# Fitting a nanobody to a charged site on a DUF2442 protein

A polar protein surface is a difficult thing to bind. Its charged groups are already well served by water, and a binder that displaces that water must offer suitable partners in return. This site on a bacterial DUF2442 domain-containing protein poses that problem across strands, loops and helices, with acidic, basic and nonpolar side chains close together. The binder is a nanobody (VHH).

Target sequence: MNFSTIEIETPDIVQVAINEEDLTVELSDGRTITVPIAWFPRLVHATERERANWRLIAGGKGIHWPDLDEDISVQALILGKPSQESPESLKKWLDSHKKKT

Starting nanobody: QVQLVESGGGLVQAGGSLTLSCVASGRTFRLIPMGWFRQAPGKEREFVAAISRRGSGTNYADSVKGRFTISRDDAKNTVYLQMNSLKPEETAVYYCAADVFFYISSSESDYLYWGQGTQVTVSS

Predicted starting complex, target first:
């Protein structure tokens, strides 16, 4: 079934904090969500500078890390969905990322 | 707002290859993840492959790993599924799908836009 005319109402991300262990977001509806960065292996393999270089996208519906080409949506965080990138895809990205940096 | 049109299906001998294409129209194609699903007669639609919005991340169903490759060409607004070493059980209608939530997914419920499908028939 196509739901293209149905809008999903989710809060916006209004603040992001990240360190070597956790990603924490504050939402416009007052919730705070903290997840392990291990849910998103590209963040685990990133440097502190790369992890800190994030920006909000889609009006706060997502977070983008330009150095990692990683996106995390507010929907994924609310639903508790870790990265679904395969181990093979991650390894290919890691090999390419080391050459670029 | 996004329209997806699949092509490239047809009849192929077991062990053969096909490339499916999905041409997208709309202003959001290069900013959303894309996926391929398939539905064999009498079965539920199942995940085949997914690709991230900028193309650097992928995931594949275990049954197709190493034989199928998903890719995207944003200049042509097109996502591809290269299928090699095809098996008769891979006979199905193949659907292109687009996800508006910025993460790749193997769950069909995460995809809001769907094409009409293209038939692939693998004969033994």
């Amino acid at each position: 079934m196509n739901f293209s005319t149905i809008e999903i109402e989710t809060p916006d991300i209004v603040q992001v904090a990240i360190n070597e262990e956790d990603l924490t977001v504050e939402l416009s509806d007052g919730r705070t969500i903290t997840v392990p960065i291990a849910w998103f292996p590209r963040l685990v393999h990133a440097t502190e500078r790369e992890r800190a270089n994030w920006r909000l996208i889609a009006g706060g519906k997502g977070i983008h890390w330009p150095d990692l080409d990683e996106d995390i949506s507010v929907q994924a965080l609310i639903l508790g969905k870790p990265s679904q990138e395969s181990p093979e895809s991650l390894k290919k990205w890691l090999d390419s990322h080391k050459k670029k940096t | 707002q996004v329209q997806l049109v699949e092509s490239g299906g047809g009849l192929v001998q077991a062990g053969g290859s096909l490339t499916l294409s999905c041409v997208a129209s709309g202003r959001t194609f290069r900013l959303i993840p894309m996926g391929w699903f398939r539905q064999a007669p009498g079965k539920e639609r199942e995940f085949v492959a997914a690709i991230s919005r900028r193309g650097s991340g992928t995931n594949y169903a275990d049954s197709v790993k190493g034989r199928f490759t998903i890719s995207r060409d944003d200049a042509k607004n097109t996502v591809y599924l290269q299928m090699n070493s095809l098996k008769p059980e891979e006979t199905a209608v193949y659907y292109c799908a687009a996800d508006v939530f910025f993460y790749i997914s193997s769950s069909e419920s995460d995809y809001l836009y769907w094409g009409q499908g293209t038939q692939v028939t693998v004969s033994s």

Residues are numbered sequentially along each chain, without an antibody numbering scheme. All structures and binding effects here are model predictions rather than experimental findings.

The starting design is the first lead. Its CDR2 loop faces the target's R42, H64, D69 and D71 and the stretch from Q84 to S89, while CDR3 reaches target residues including S73, Q75, K81 and E85. Each mutant is built from the current lead and compared with it.

## T to S at position 58 and I to L at position 104

The binder's T58, in CDR2, hydrogen-bonds through backbone contacts with the target's S86 and S89. In CDR3, I104 rests against the target's Q84 and E85. The mutant ranks lower and has no reliable modelled placement. Both substitutions remove branching next to the backbone, which could loosen the loops, but this pairing cannot separate their effects.

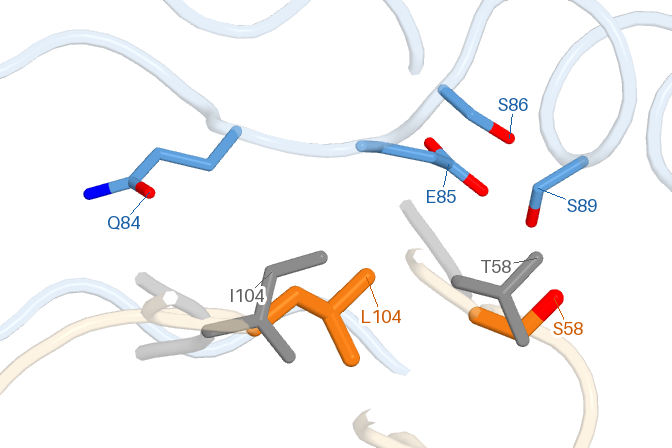
T to S at position 58 and I to L at position 104, with old side chains in gray, new ones in orange and target Q84, E85, S86 and S89 in blue. Only one of the repeated predictions is pictured each time, with dashes for its possible hydrogen bonds; the discussion ignores those that don't recur across predictions.

## I to L at position 104

Here only I104, the neighbor of target Q84 and E85, changes. Computed binding goes down, and the docking is uncertain. Leucine has the same size as isoleucine but branches farther out, so shape probably matters in this setting.

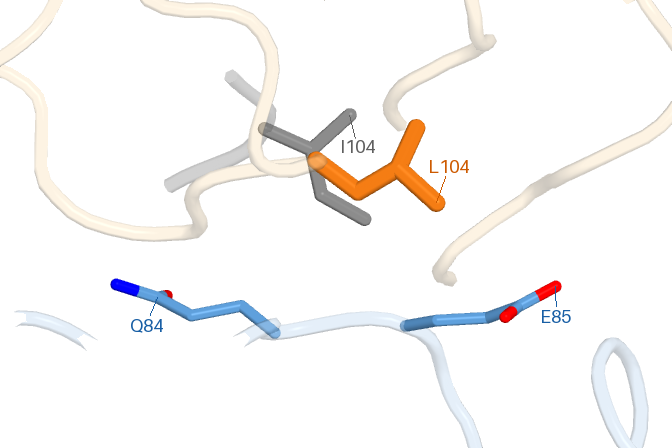
I to L at position 104, beside target Q84 and E85.

## N to D at position 59 and F to L at position 101

The binder's N59, in CDR2, hydrogen-bonds to the backbone of target Q84. F101, in CDR3, lies against target I8 and Q75 and makes a backbone hydrogen bond to S73. The predicted effect is strongly negative, with no dependable binding geometry. Aspartate lacks asparagine's hydrogen-bond donor and leucine lacks a flat ring; either loss could be responsible.

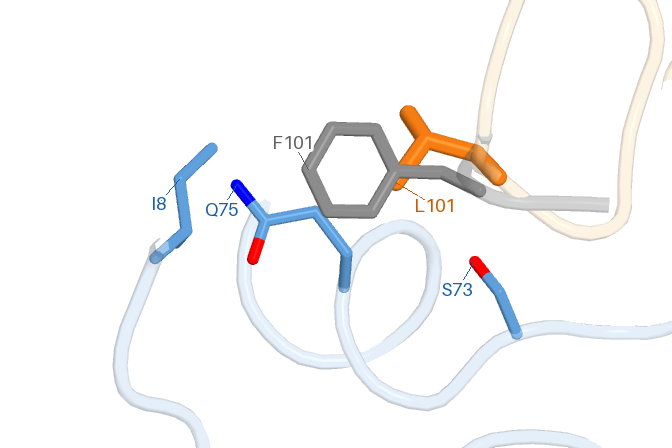
F to L at position 101, laid onto the lead's pose, with target I8, S73 and Q75.

## T to S at position 58 and L to I at position 112

T58 links the binder to target S86 and S89, whereas L112 in CDR3 only grazes target S4. This mutant ranks about level with the lead, which stays in place. The binder's S58 keeps the same hydrogen bonds and I112 brushes target T5. Because those bonds involve backbone atoms, threonine's methyl group appears dispensable.

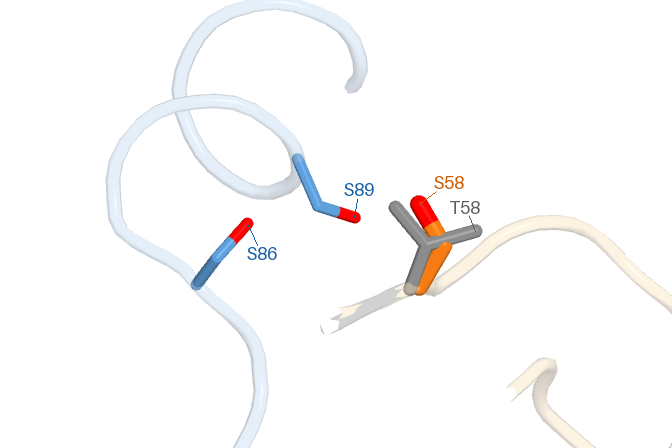
T to S at position 58, near target S86 and S89.

## G to D at position 57 and F to L at position 101

The binder's G57, in CDR2, lightly touches target R42, E85 and S89, while F101 contacts target I8, S73 and Q75. Computed binding goes down sharply, and the model cannot settle on a placement. Aspartate adds bulk and charge near target E85, but the leucine also appeared in an earlier low-ranking mutant, so the cause is ambiguous.

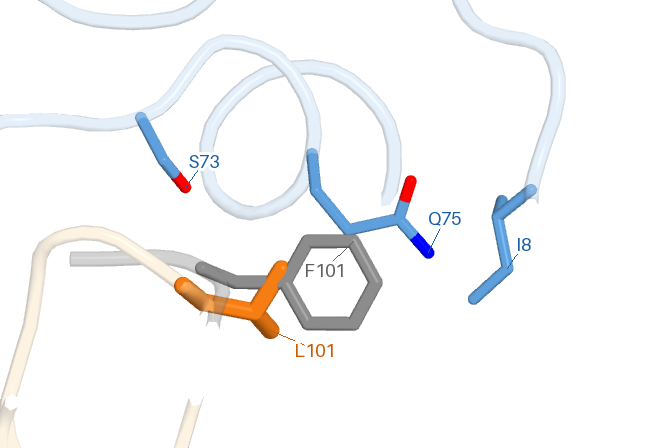
F to L at position 101, overlaid on the lead's pose, beside target I8, S73 and Q75.

## F to G at position 102 and D to N at position 110

Both positions are in CDR3: F102 sits against the target's A58, and D110 forms a salt bridge with the target's K81. The mutant ranks far lower, without a trustworthy pose. Removing an aromatic ring and neutralizing a charge partner are both plausible costs, and their shares are unknown.

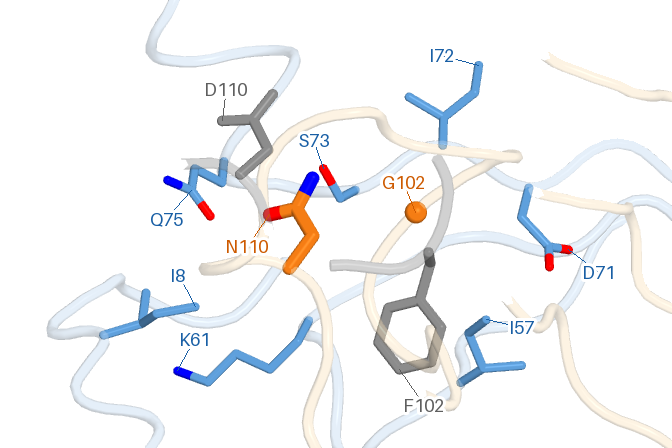
F to G at position 102 and D to N at position 110, with target residues including I57, D71, S73 and Q75.

## R to I at position 53 and Y to F at position 113

The binder's R53, in CDR2, hydrogen-bonds to target H64 and lies against D71, forming a salt bridge with it. Y113 in CDR3 just skims target S4. The predicted effect is large and negative, and the placement becomes unclear. Isoleucine cannot replace arginine's polar interactions, making it the likelier cause, though it is not tested alone.

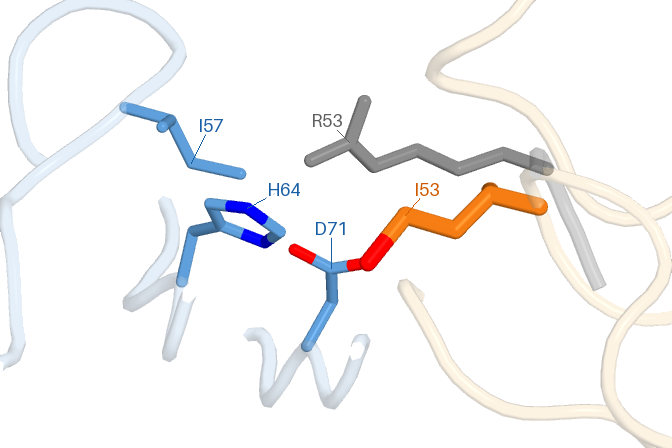
R to I at position 53, near target I57, H64 and D71.

## Y to R at position 103 and D to N at position 110

In CDR3, Y103 leans on the target's A76 and K81, and D110 pairs with that same lysine. Computed binding goes down steeply, leaving no credible pose. Together the substitutions bring a positive charge toward target K81 and remove its negative partner, which may explain the drop.

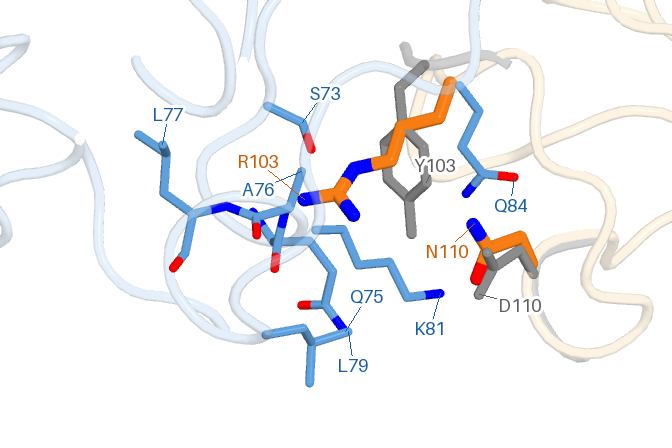
Y to R at position 103 and D to N at position 110, laid onto the lead's pose, with target residues including A76, K81 and Q84.

## S to G at position 105

The binder's S105, in CDR3, has only a glancing contact with target Q84. The mutant ranks lower, and its position on the target is unresolved. So small a contact hardly explains this; glycine may instead make the loop too flexible.

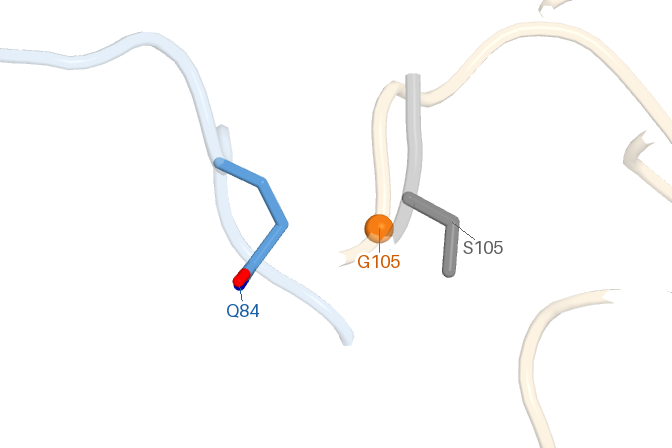
S to G at position 105, beside target Q84.

## L to I at position 112

L112 sits at the fringe of the interface, brushing target S4. Computed binding is essentially unchanged, and the starting design remains the lead. The binder's I112 makes no persistent target contact, consistent with a position that contributes little.

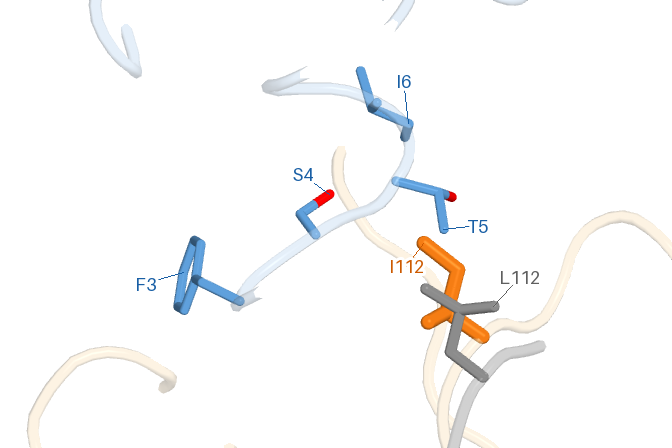
L to I at position 112, near target F3, S4, T5 and I6.

## I to L at position 104 and S to Y at position 106

I104 lies against target Q84 and E85, and S106, also in CDR3, hydrogen-bonds to Q84 through both backbone and side chain. The predicted effect is strongly positive, and this mutant becomes the current lead.

L104 now rests on target E85, while Y106 only grazes target Q84 and S86. The nanobody shifts: its S52 gains a hydrogen bond to target D69, its R53 and R54 settle against target H64, and its T58 loses its bonds to target S86. Since the leucine alone ranks lower, the tyrosine appears to make the difference, perhaps by favoring this new seating. Whether it needs the leucine is untested.

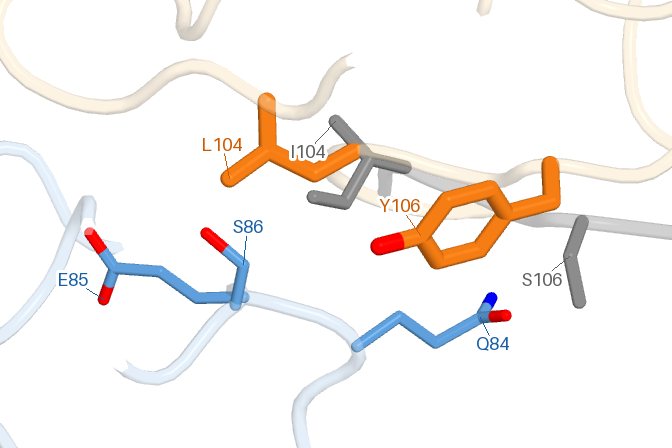
I to L at position 104 and S to Y at position 106, with target Q84, E85 and S86.

## G to Y at position 55 and N to Q at position 59

In the new lead's CDR2, G55 makes a backbone hydrogen bond to target D69. N59 hydrogen-bonds to target Q84 and S86 and lies against E85. The mutant ranks much lower, with no clear docking. Tyrosine may crowd the turn, or glutamine's extra length may misplace the amide.

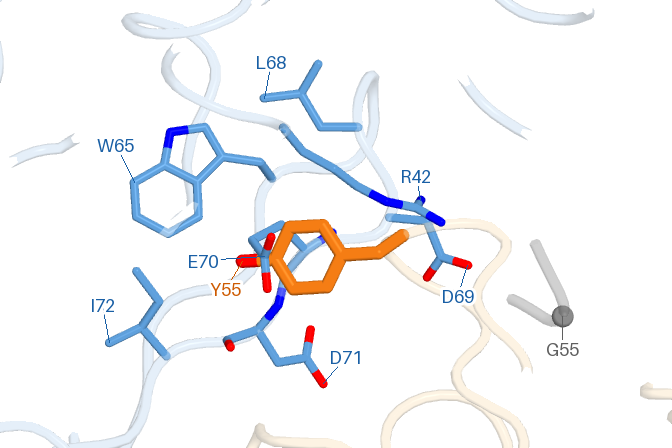
G to Y at position 55, overlaid on the lead's pose, with target residues including R42, D69 and D71.

## Y to D at position 103

Following the shift, the binder's Y103 hydrogen-bonds to the backbone of target D69 and lies against E70 and D71. Computed binding goes up, so the aspartate joins L104 and Y106 in the current lead.

D103 itself makes only faint contact with target D71 and Q84. The nanobody moves again, and its R54 gains salt bridges with target D69 and D71. Meanwhile the binder's S52 loses its bond to D69, and R53 loses its contact with target H64 and its salt bridge to D71. Adding an acid near acids is hard to rationalize directly; removing the ring may let R54 reach them.

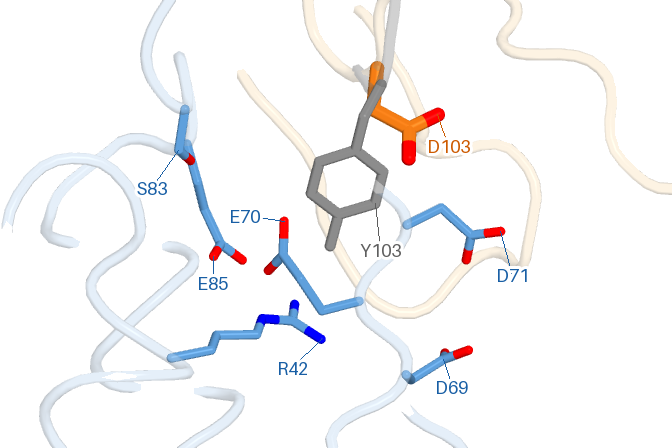
Y to D at position 103, with target residues including D69, E70 and D71.

## G to E at position 57

The binder's G57 still lies in light contact with target R42, E85 and S89. The predicted effect is strongly negative, and no placement is convincing. As with aspartate earlier, an acidic side chain may be too bulky here or be repelled by target E85. The loop may also need glycine's conformational freedom.

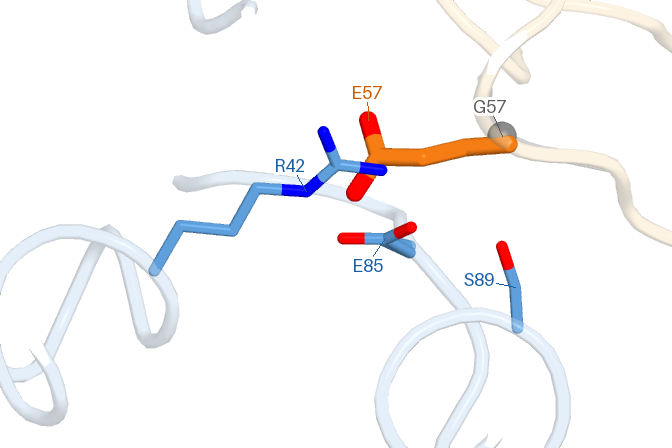
G to E at position 57, laid onto the lead's pose, near target R42, E85 and S89.

## R to W at position 53 and Y to S at position 106

R53 now simply rests against target D71, and Y106 skims target Q84 and S86. The mutant ranks far lower and lacks a well-defined pose. Tryptophan, like isoleucine, removes a positive charge near target acids, while serine undoes part of an earlier gain. Either could account for the result.

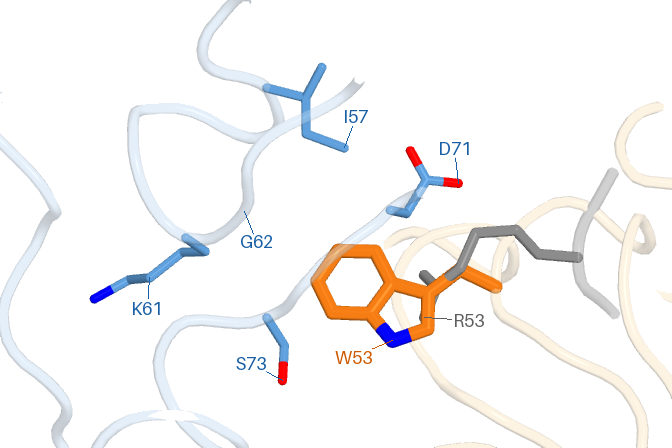
R to W at position 53, with target residues including I57, D71 and S73.

## N to R at position 59 and L to F at position 104

The binder's N59 hydrogen-bonds to target Q84 and S86, and L104 sits on the intervening E85. Computed binding goes down a long way, with the placement in doubt. Both replacements are larger and face the same target loop, so crowding is plausible, though neither can be singled out.

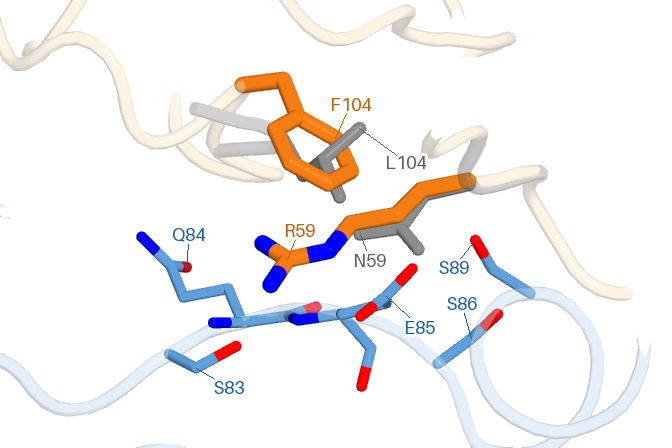
N to R at position 59 and L to F at position 104, overlaid on the lead's pose, with target residues including Q84, E85 and S86.

## F to S at position 101

F101 lies against target Q75 and keeps its backbone hydrogen bond to target S73. The predicted effect is negative and large.

The binder's S101 merely brushes target S73, and the nanobody shifts. Its R54 loses the salt bridges to target D69 and D71, and its F102 leaves target Q75. The binder's R53 regains contact with target H64 and D71, and S56 adds a backbone bond to D69, but these do not compensate. The ring probably helps position the whole interface, which would also fit the low ranks of the leucine mutants.

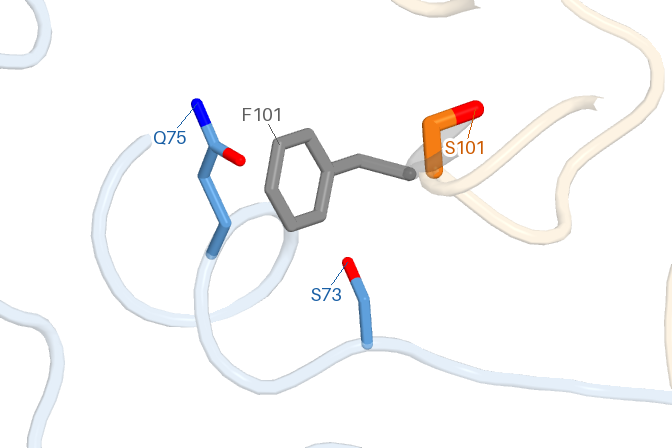
F to S at position 101, beside target S73 and Q75.

## R to S at position 54

The binder's R54 lies across target H64, D69 and D71, hydrogen-bonding to the histidine and forming salt bridges with the aspartates. This mutant ranks far lower.

S54 only grazes target D69. The binder's R53 picks up a salt bridge to target D71, but its D103 now sits close to that like charge. Arginine's reach and positive charge seem to be what makes this acidic cluster favorable.

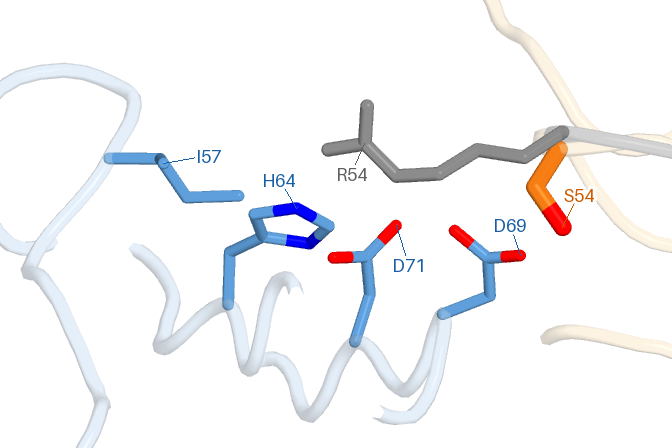
R to S at position 54, with target I57, H64, D69 and D71.

## What this target wants from a binder

The best design overall carries Y to D at position 103, I to L at position 104 and S to Y at position 106. It ranks far higher than the start, and its interface is predicted with confidence.

Final nanobody: QVQLVESGGGLVQAGGSLTLSCVASGRTFRLIPMGWFRQAPGKEREFVAAISRRGSGTNYADSVKGRFTISRDDAKNTVYLQMNSLKPEETAVYYCAADVFFDLSYSESDYLYWGQGTQVTVSS

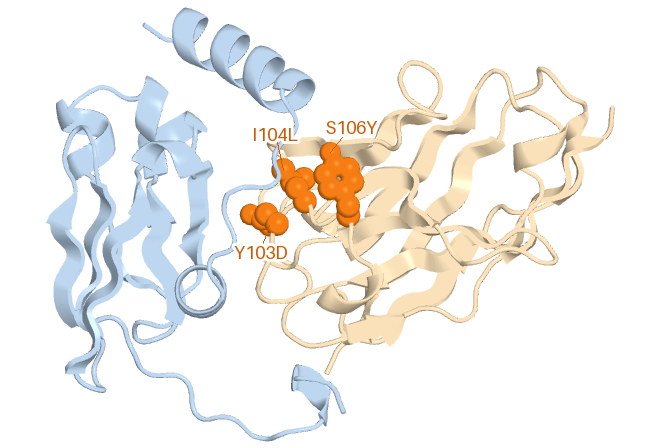
The whole final complex, with the target in pale blue, the binder in pale orange and the side chains that differ from the start as orange spheres.

The predictions most clearly favor an arginine at binder position 54, facing target H64, D69 and D71, and an aromatic ring at 101, against target Q75. They also favor glycine at 57 and the combination of D103, L104 and Y106, which seems to act largely through how the nanobody sits.

Other modelled contacts are worth preserving, although none is tested alone. The binder's R53 rests on target D71, its S56 bonds to target R42 and D69, and its N59 offers a short amide to target Q84 and S86. The binder's F102 covers target Q75, A76, L79 and K81, while its D110 and framework K65 pair with target K81 and E88, respectively.

Conservative changes at binder positions 58 and 112 appear tolerable in the starting design. The predictions argue against shrinking 54 or 101 to serine, placing an acid at 57, or introducing glycine at 105. They also caution against judging a substitution in only one context: leucine at 104 ranks lower alone, yet belongs to the highest-ranking design.